Q: What chemical problem does this site on the DUF1877 family protein from Bacillales pose?

A: Its strands mix aromatic and charged side chains, and its loops are rich in glycine. A binder has to cover greasy patches while compensating any polar groups it strips of water. Every binding outcome here is a prediction drawn from a modeled complex, not a measurement.

Q: The target sequence is MGHDISSYNEMGQEIGYIRFTKGDMLAPLFYDLFDANEYYAGVSGTGEVATLPLIQIKKALAAYSKLQAKDFGNKGNQEFLLWQREEMAKFINSCLQTARKEGAVNVFFG

The starting design, an 89-residue minibinder, is DSFDVKEFLDDLSIKYERVQKAEGNPFYTEANKKALRNSMLYFYDELKDYFTPDELAIIQRLAEDPTPENYERYKAVAARARARLAAAQ

Predicted complex (target, then binder):
């Protein structure tokens, strides 16, 4: 159980990876950033791949940039919050770099 | 986040089926295998408390090598576990 989320370029090379454990409240937040709630299946993702165009990655980055500490749900664990925020940002920025070159990225929600 | 054995068994069966359906697309096959392996790995301590060593070894073998033969052995373990849950009510 848990969410294994990976992104791929048009050649099928993995360009990013992030994992959320079962019951991690940040998992629904992450799906919501990508408008990918149809790929959320509770204890994991659906195991399907979404093709996300550049505009959608830009919207995800914009939504991410508006997040505040309270949106991460655990105000008392600041090291974990910073690590998770950095991991989410790394994933989004990797998607953005690829989508700028190729027009889209493929994201596996597992 | 309490560990739920039924939820785990259902998730592992679903992820095995995804690995089989992804056959013929190597990177989606590997992504689904990773998700299957991680479902077991991140709950190993909880699995140790519920399953016998022999049962756990069968679950681990499926997670590491999701073949039809290993899945048949897993299904037997899963069926016995579901019967135990039903008997405990």
């Amino acid at each position: 159980m848990g969410h294994d989320i990976s992104s791929y370029n048009e050649m099928g090379q993995e360009i990013g990876y992030i994992r959320f454990t079962k019951g991690d409240m940040l998992a629904p937040l992450f799906y919501d950033l990508f408008d990918a709630n149809e790929y959320y299946a509770g204890v994991s993702g659906t195991g399907e791949v979404a093709t996300l165009p550049l505009i959608q990655i830009k919207k995800a980055l914009a939504a991410y940039s508006k997040l505040q500490a309270k949106d991460f749900g655990n105000k008392g664990n600041q090291e974990f919050l910073l690590w998770q925020r950095e991991e989410m940002a790394k994933f989004i920025n990797s998607c953005l770099q690829t989508a700028r070159k190729e027009g889209a990225v493929n994201v596996f929600f597992g | 986040d309490s560990f739920d054995v039924k939820e785990f068994l259902d998730d592992l069966s679903i992820k095995y089926e995804r690995v089989q359906k992804a056959e013929g697309n190597p990177f989606y096959t590997e992504a689904n295998k990773k998700a299957l392996r991680n479902s077991m790995l991140y709950f190993y301590d909880e699995l140790k408390d519920y399953f016998t060593p022999d049962e756990l070894a069968i679950i681990q073998r499926l997670a590491e090598d999701p073949t039809p033969e290993n899945y048949e052995r897993y299904k037997a373990v899963a069926a016995r576990a579901r019967a135990r849950l039903a008997a405990a009510q």

Each trial makes one substitution in the incumbent, the best binder so far, and is judged against it. What does Arg18→Lys do in the binder's first helix?

A: It is predicted to diminish binding sharply. Arg18 hydrogen-bonds to the backbone of target Gly45 and Thr46 and rests against Thr46 and Gly47. With lysine, no reliable binding arrangement emerges. The charge is the same, so the loop probably needs arginine's reach and multiple hydrogen-bond donors.

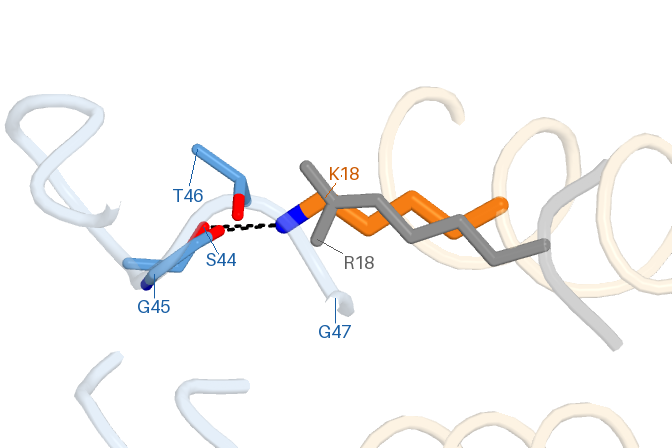
Arg18→Lys near target Ser44, Gly45, Thr46 and Gly47, with the old side chain gray, the new one orange and target residues blue. Here and below, any dashes link polar atoms that lie close in one sampled model; some don't hold up in repeat predictions, and the text doesn't count them.

Q: And Asn38→Ser, in the second helix?

A: Predicted binding is reduced. Asn38 hydrogen-bonds to target Asp4 and Tyr17 and lies against Asp4. Serine keeps only the bond to Asp4, and is probably too short to bridge both partners.

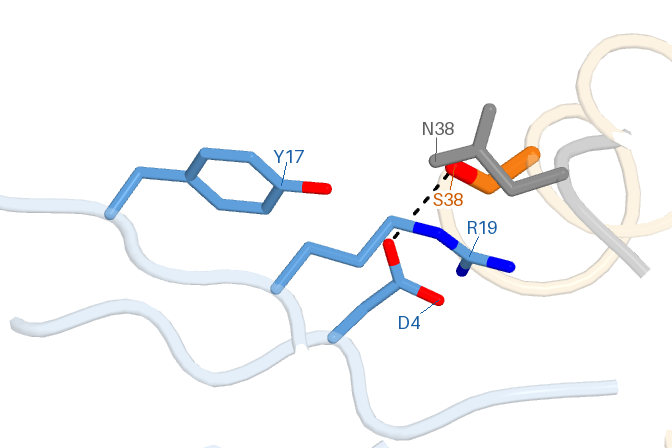
Asn38→Ser with target Asp4, Tyr17 and Arg19.

Q: What about Phe27→Met, in the same helix?

A: The predicted effect is positive, and Met27 joins the incumbent. Both side chains touch target Tyr8 and Gly12, so the contacts alone do not explain the gain. Flexible methionine may fit this surface more easily than a rigid ring.

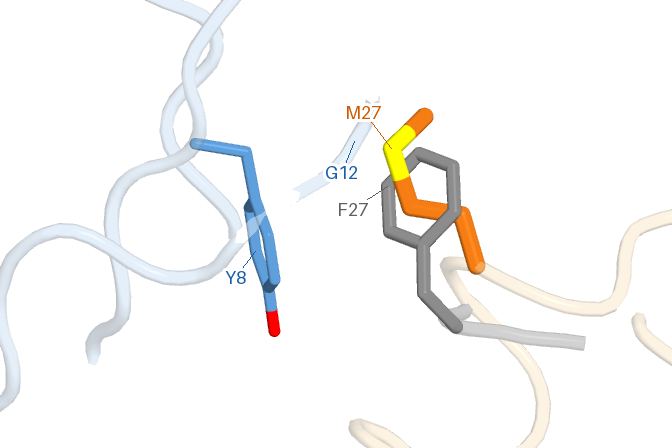
Phe27→Met beside target Tyr8 and Gly12.

Q: How does Asp11→Leu fare in the first helix?

A: Predicted binding is greatly reduced. Asp11 hydrogen-bonds to the backbone of target Met1 and sits against Met1 and Val43. The leucine variant has no dependable placement on the target. Leucine is similar in shape but its side chain cannot hydrogen-bond, which suggests that the polar link matters.

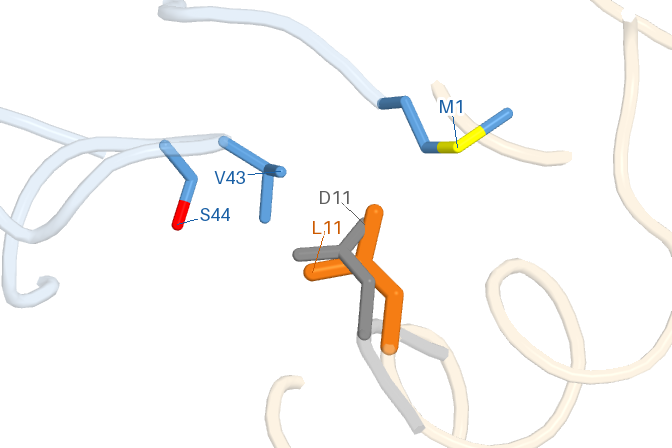
Asp11→Leu near target Met1, Val43 and Ser44.

Q: What happens with Asn38→Arg?

A: The predicted effect is strongly negative. Arginine forms a salt bridge with target Glu14 and leans on Tyr17, but asparagine's hydrogen bonds to Asp4 and Tyr17 are gone. The binder shifts, losing its backbone bond from Ser2 to target Lys22. Taken with serine, this suggests that the position needs a polar group of just the right length.

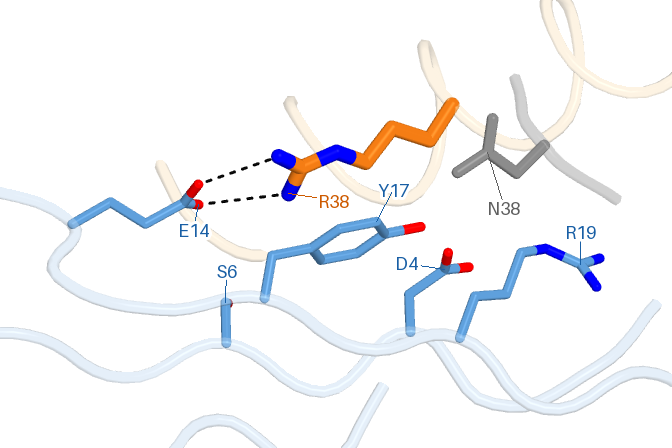
Asn38→Arg with target Asp4, Ser6, Glu14, Tyr17 and Arg19.

Q: And Tyr42→Phe, a turn further along?

A: Predicted binding is essentially unchanged, so Tyr42 stays. Either ring lies against target Arg19, and the hydroxyl appears to add little.

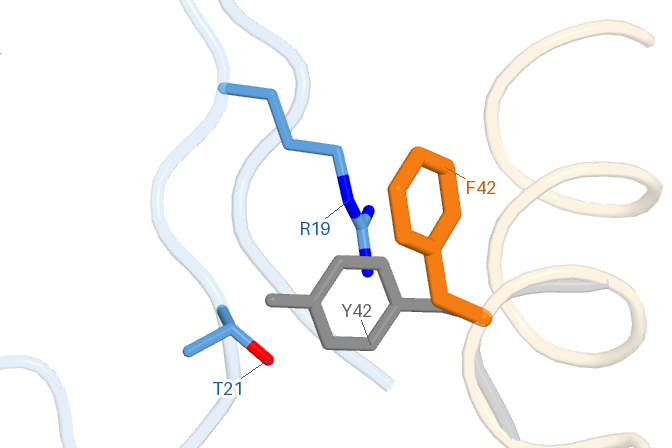
Tyr42→Phe beside target Arg19 and Thr21.

Q: What follows from Tyr28→Arg, early in the second helix?

A: It is predicted to boost binding, and the incumbent now carries Met27 and Arg28. Tyrosine touches target Tyr8 and Val49. Arginine keeps only Val49, which the binder's Met27 now reaches too, while binder Asp11 loses touch with target Val43. The gain may come from that rearranged packing or from placing a positive charge near target Glu48.

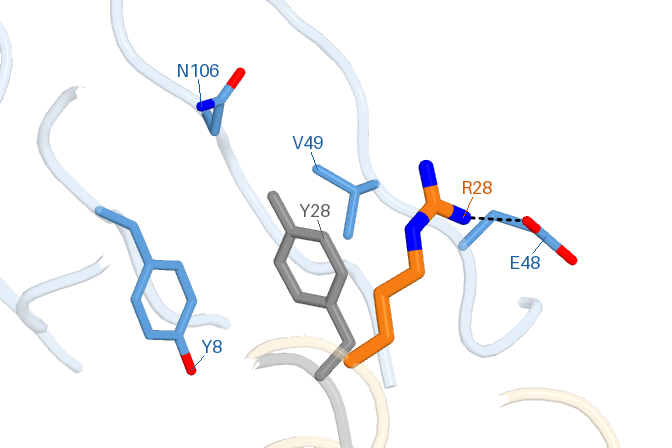
Tyr28→Arg with target Tyr8, Glu48, Val49 and Asn106.

Q: What does Phe43→Lys do, further down that helix?

A: The predicted effect is about neutral, and the incumbent stands. Both residues rest on target Met1. Lysine's hydrocarbon stem can apparently stand in for the ring.

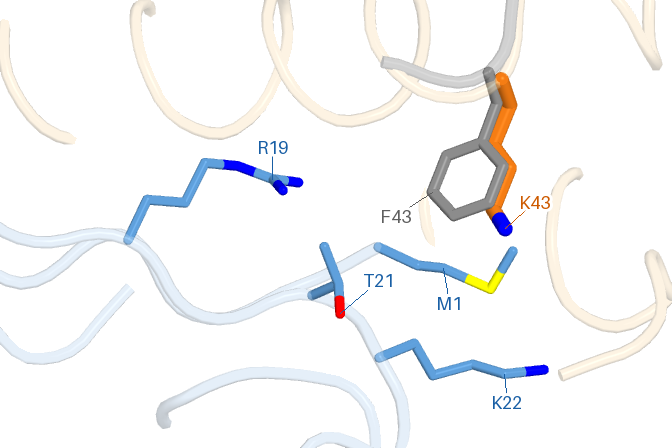
Phe43→Lys near target Met1, Arg19, Thr21 and Lys22.

Q: How about Met27→His?

A: Predicted binding is reduced by a wide margin. Met27 lies against target Tyr8 and Val49. Histidine keeps only Tyr8, and binder Arg28 also comes away from Val49. A rigid, polar ring seems a poor match for this hydrophobic patch.

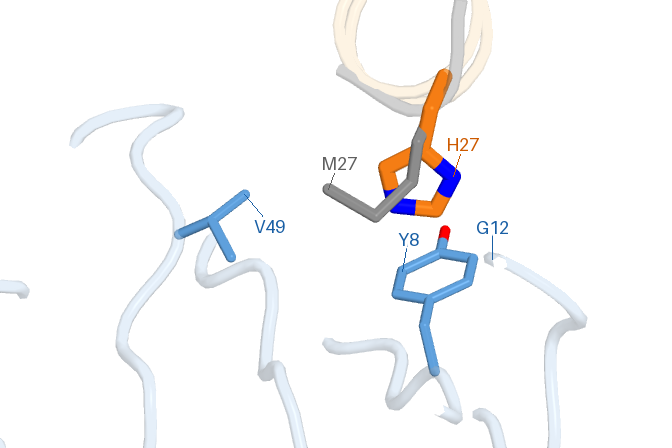
Met27→His with target Tyr8, Gly12 and Val49.

Q: And Met27→Lys?

A: This is predicted to diminish binding severely. Where methionine covers target Tyr8 and Val49, lysine leaves the complex without a trustworthy structure. Both are long and flexible, so the likely problem is a charge against a nonpolar surface.

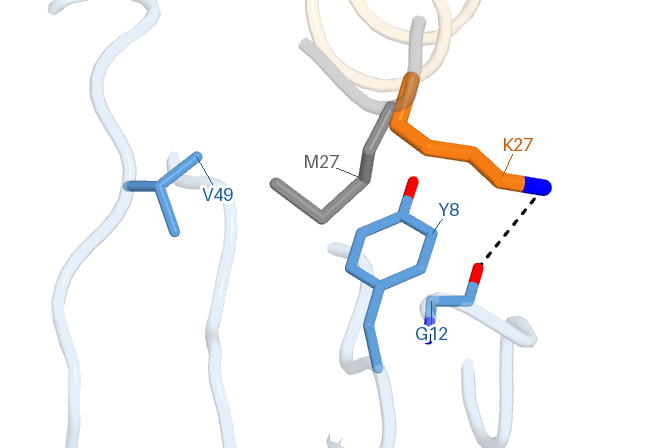
Met27→Lys with target Tyr8, Gly12 and Val49.

Q: What comes of Ser2→Asp, in the binder's opening loop?

A: It leaves predicted binding about where it is, and Ser2 remains. Either residue hydrogen-bonds to target Lys22 through its own backbone, which probably explains why the side chain matters little.

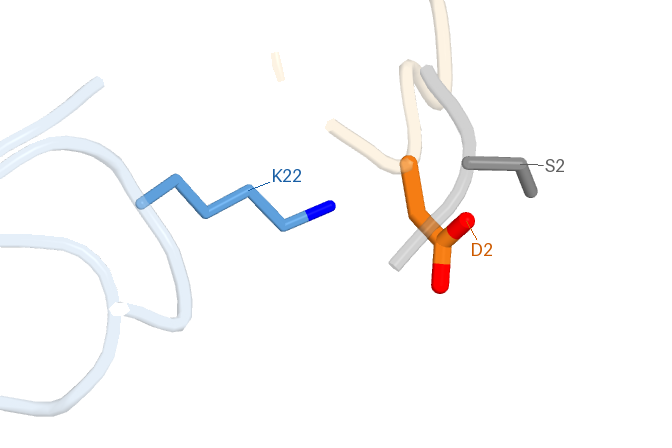
Ser2→Asp beside target Lys22.

Q: What about Lys15→Asn, in the first helix?

A: The predicted effect is negative, and large. Lys15 only grazes target Met1, Gly2 and Ser44. Asparagine hydrogen-bonds to target Arg19, but with the binder docked differently, so the bond is no simple addition to the old interface. Lysine's faint contacts do not explain a loss this big.

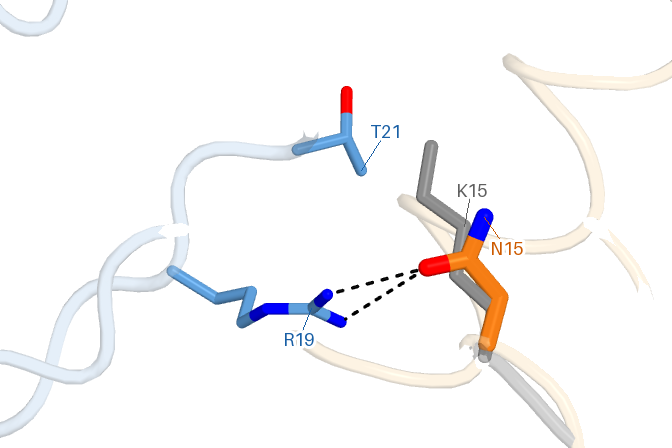
Lys15→Asn near target Arg19 and Thr21, with the old binder superimposed on the new pose.

Q: How does Phe43→Asn fare?

A: Predicted binding is improved, and Asn43 joins Met27 and Arg28 in the incumbent. Phenylalanine simply rests on target Met1, whereas asparagine hydrogen-bonds to its backbone. Binder Asp11 also regains its contact with target Val43 and a hydrogen bond to Ser44. Since lysine only packs here and brings no gain, a well-placed hydrogen bond is the likely advantage.

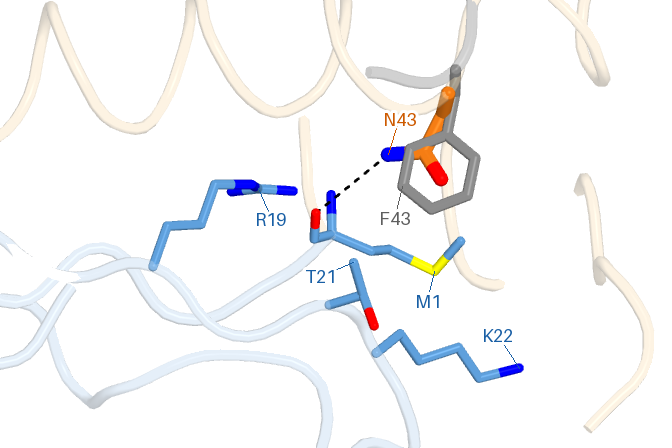
Phe43→Asn near target Met1, Arg19, Thr21 and Lys22.

Q: What does Ala31→Ile do in the second helix?

A: It has a strongly negative predicted effect. Alanine sits against target Phe108. Isoleucine adds Tyr8, but binder Met27 loses both Tyr8 and Val49, and binder Glu7 loses target Met1. The branched side chain appears to crowd its neighbors off the surface.

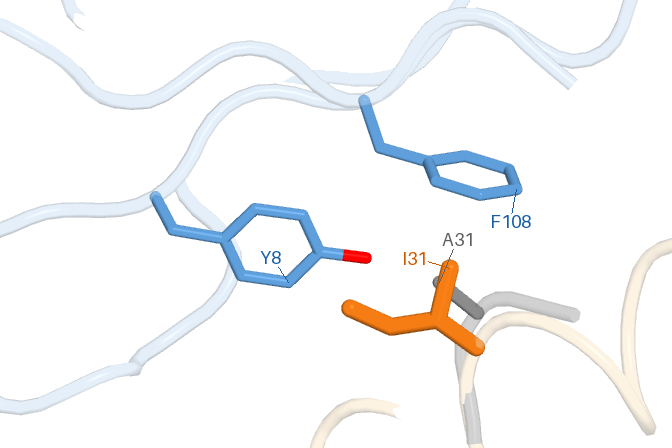
Ala31→Ile beside target Tyr8 and Phe108.

Q: And Phe8→Tyr, in the first helix?

A: Predicted binding is effectively unchanged, so Phe8 is kept. Both rings touch target Met1. Elsewhere, binder Lys15 gains a hydrogen bond to target Ser44 and binder Ala35 meets target Phe108, without a clear net benefit.

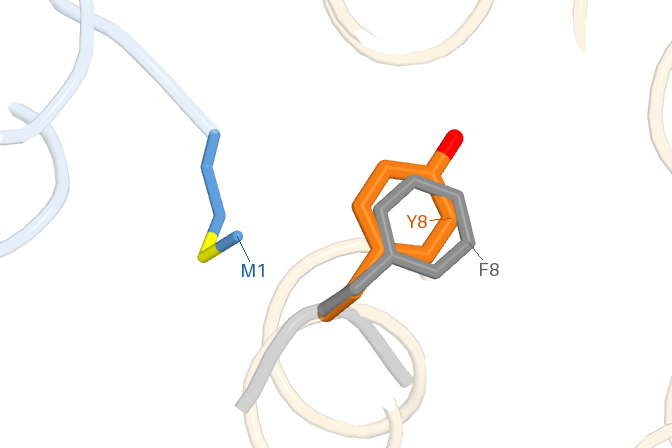
Phe8→Tyr beside target Met1.

Q: What happens with Ser39→Leu, in the second helix?

A: The substitution is predicted to diminish binding. Serine hydrogen-bonds to the backbone of target Met1, while leucine only presses against that residue. Binder Asn43 loses its own bond to that backbone, and binder Asp11 loses target Val43 and Ser44. Greasy bulk seems to disrupt a shared polar network.

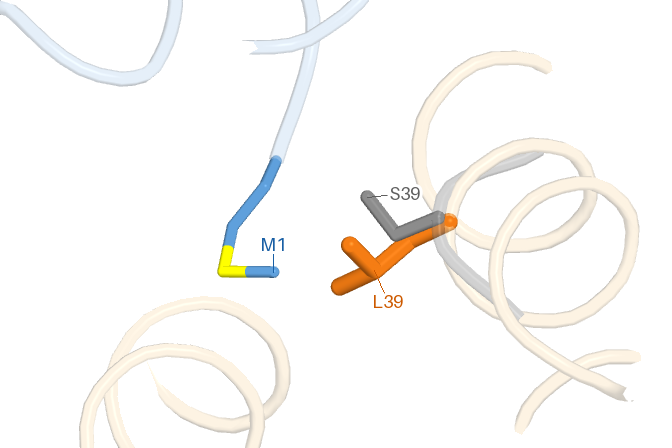
Ser39→Leu beside target Met1.

Q: How about Ala31→Leu?

A: Predicted binding is reduced, though less than with isoleucine. Leucine likewise adds target Tyr8 to alanine's contact with Phe108. Binder Asn32 gains a bond to the backbone of target Gly47, but in the first helix Glu7 loses target Met1 and Val43, and Asp11 loses target Ser44. Both larger residues suggest there is little spare room here.

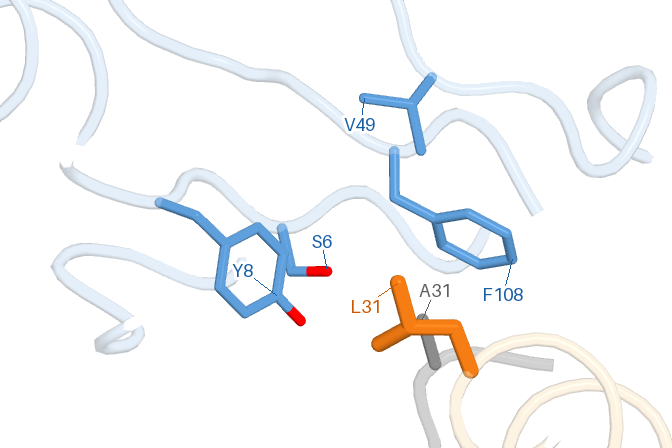
Ala31→Leu with target Ser6, Tyr8, Val49 and Phe108.

Q: And Lys15→Tyr?

A: The predicted effect is heavily negative. Tyrosine settles against target Met1, which lysine merely brushes. However, binder Phe3 and Glu7 lose Met1, and binder Ser2 loses its bond to target Lys22. The ring may displace them. Asparagine also does poorly, so lysine's charge or flexibility may matter in ways the contacts do not show.

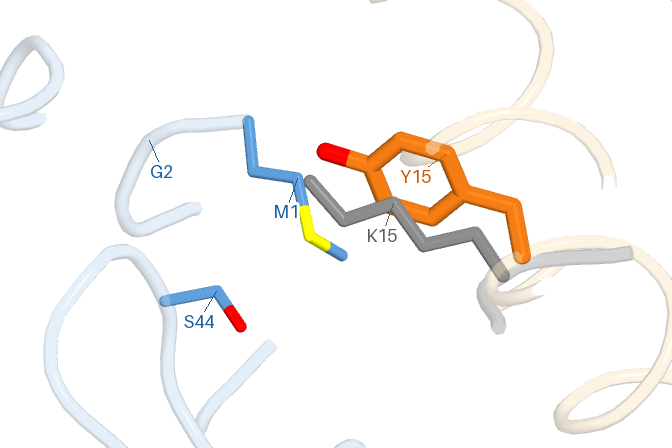
Lys15→Tyr near target Met1, Gly2 and Ser44.

Q: Which design is best overall?

A: The one carrying Phe27→Met, Tyr28→Arg and Phe43→Asn. Its predicted binding is greatly improved over the start, and its interface is modeled with confidence, including a salt bridge from binder Arg28 to target Glu48. Its sequence is DSFDVKEFLDDLSIKYERVQKAEGNPMRTEANKKALRNSMLYNYDELKDYFTPDELAIIQRLAEDPTPENYERYKAVAARARARLAAAQ

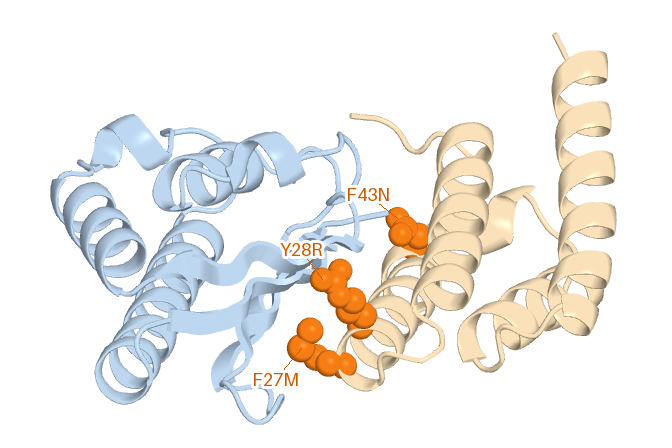
The whole final complex, with the target pale blue, the binder pale orange and side chains that differ from the start as orange spheres.

Q: What, then, does this target want from a binder?

A: The predictions favor polar side chains that meet its exposed backbone. Binder Asp11, Ser39 and Asn43 bond to target Met1, and binder Arg18 holds the loop around target Gly45. On the strands, they favor binder Asn38 bridging target Asp4 and Tyr17, flexible, nonpolar Met27 over target Tyr8 and Val49, Arg28 beside target Glu48, and small Ala31 against target Phe108. Lys15 is best kept despite its light contact.

Binder positions 8 and 42 accept either phenylalanine or tyrosine, and position 2 accepts serine or aspartate. The predictions argue against leucine at 11 or 39, lysine at 18, polar or charged residues at 27, extra bulk at 31, and a shorter or longer side chain at 38. A new contact tends not to pay when it costs those already around it.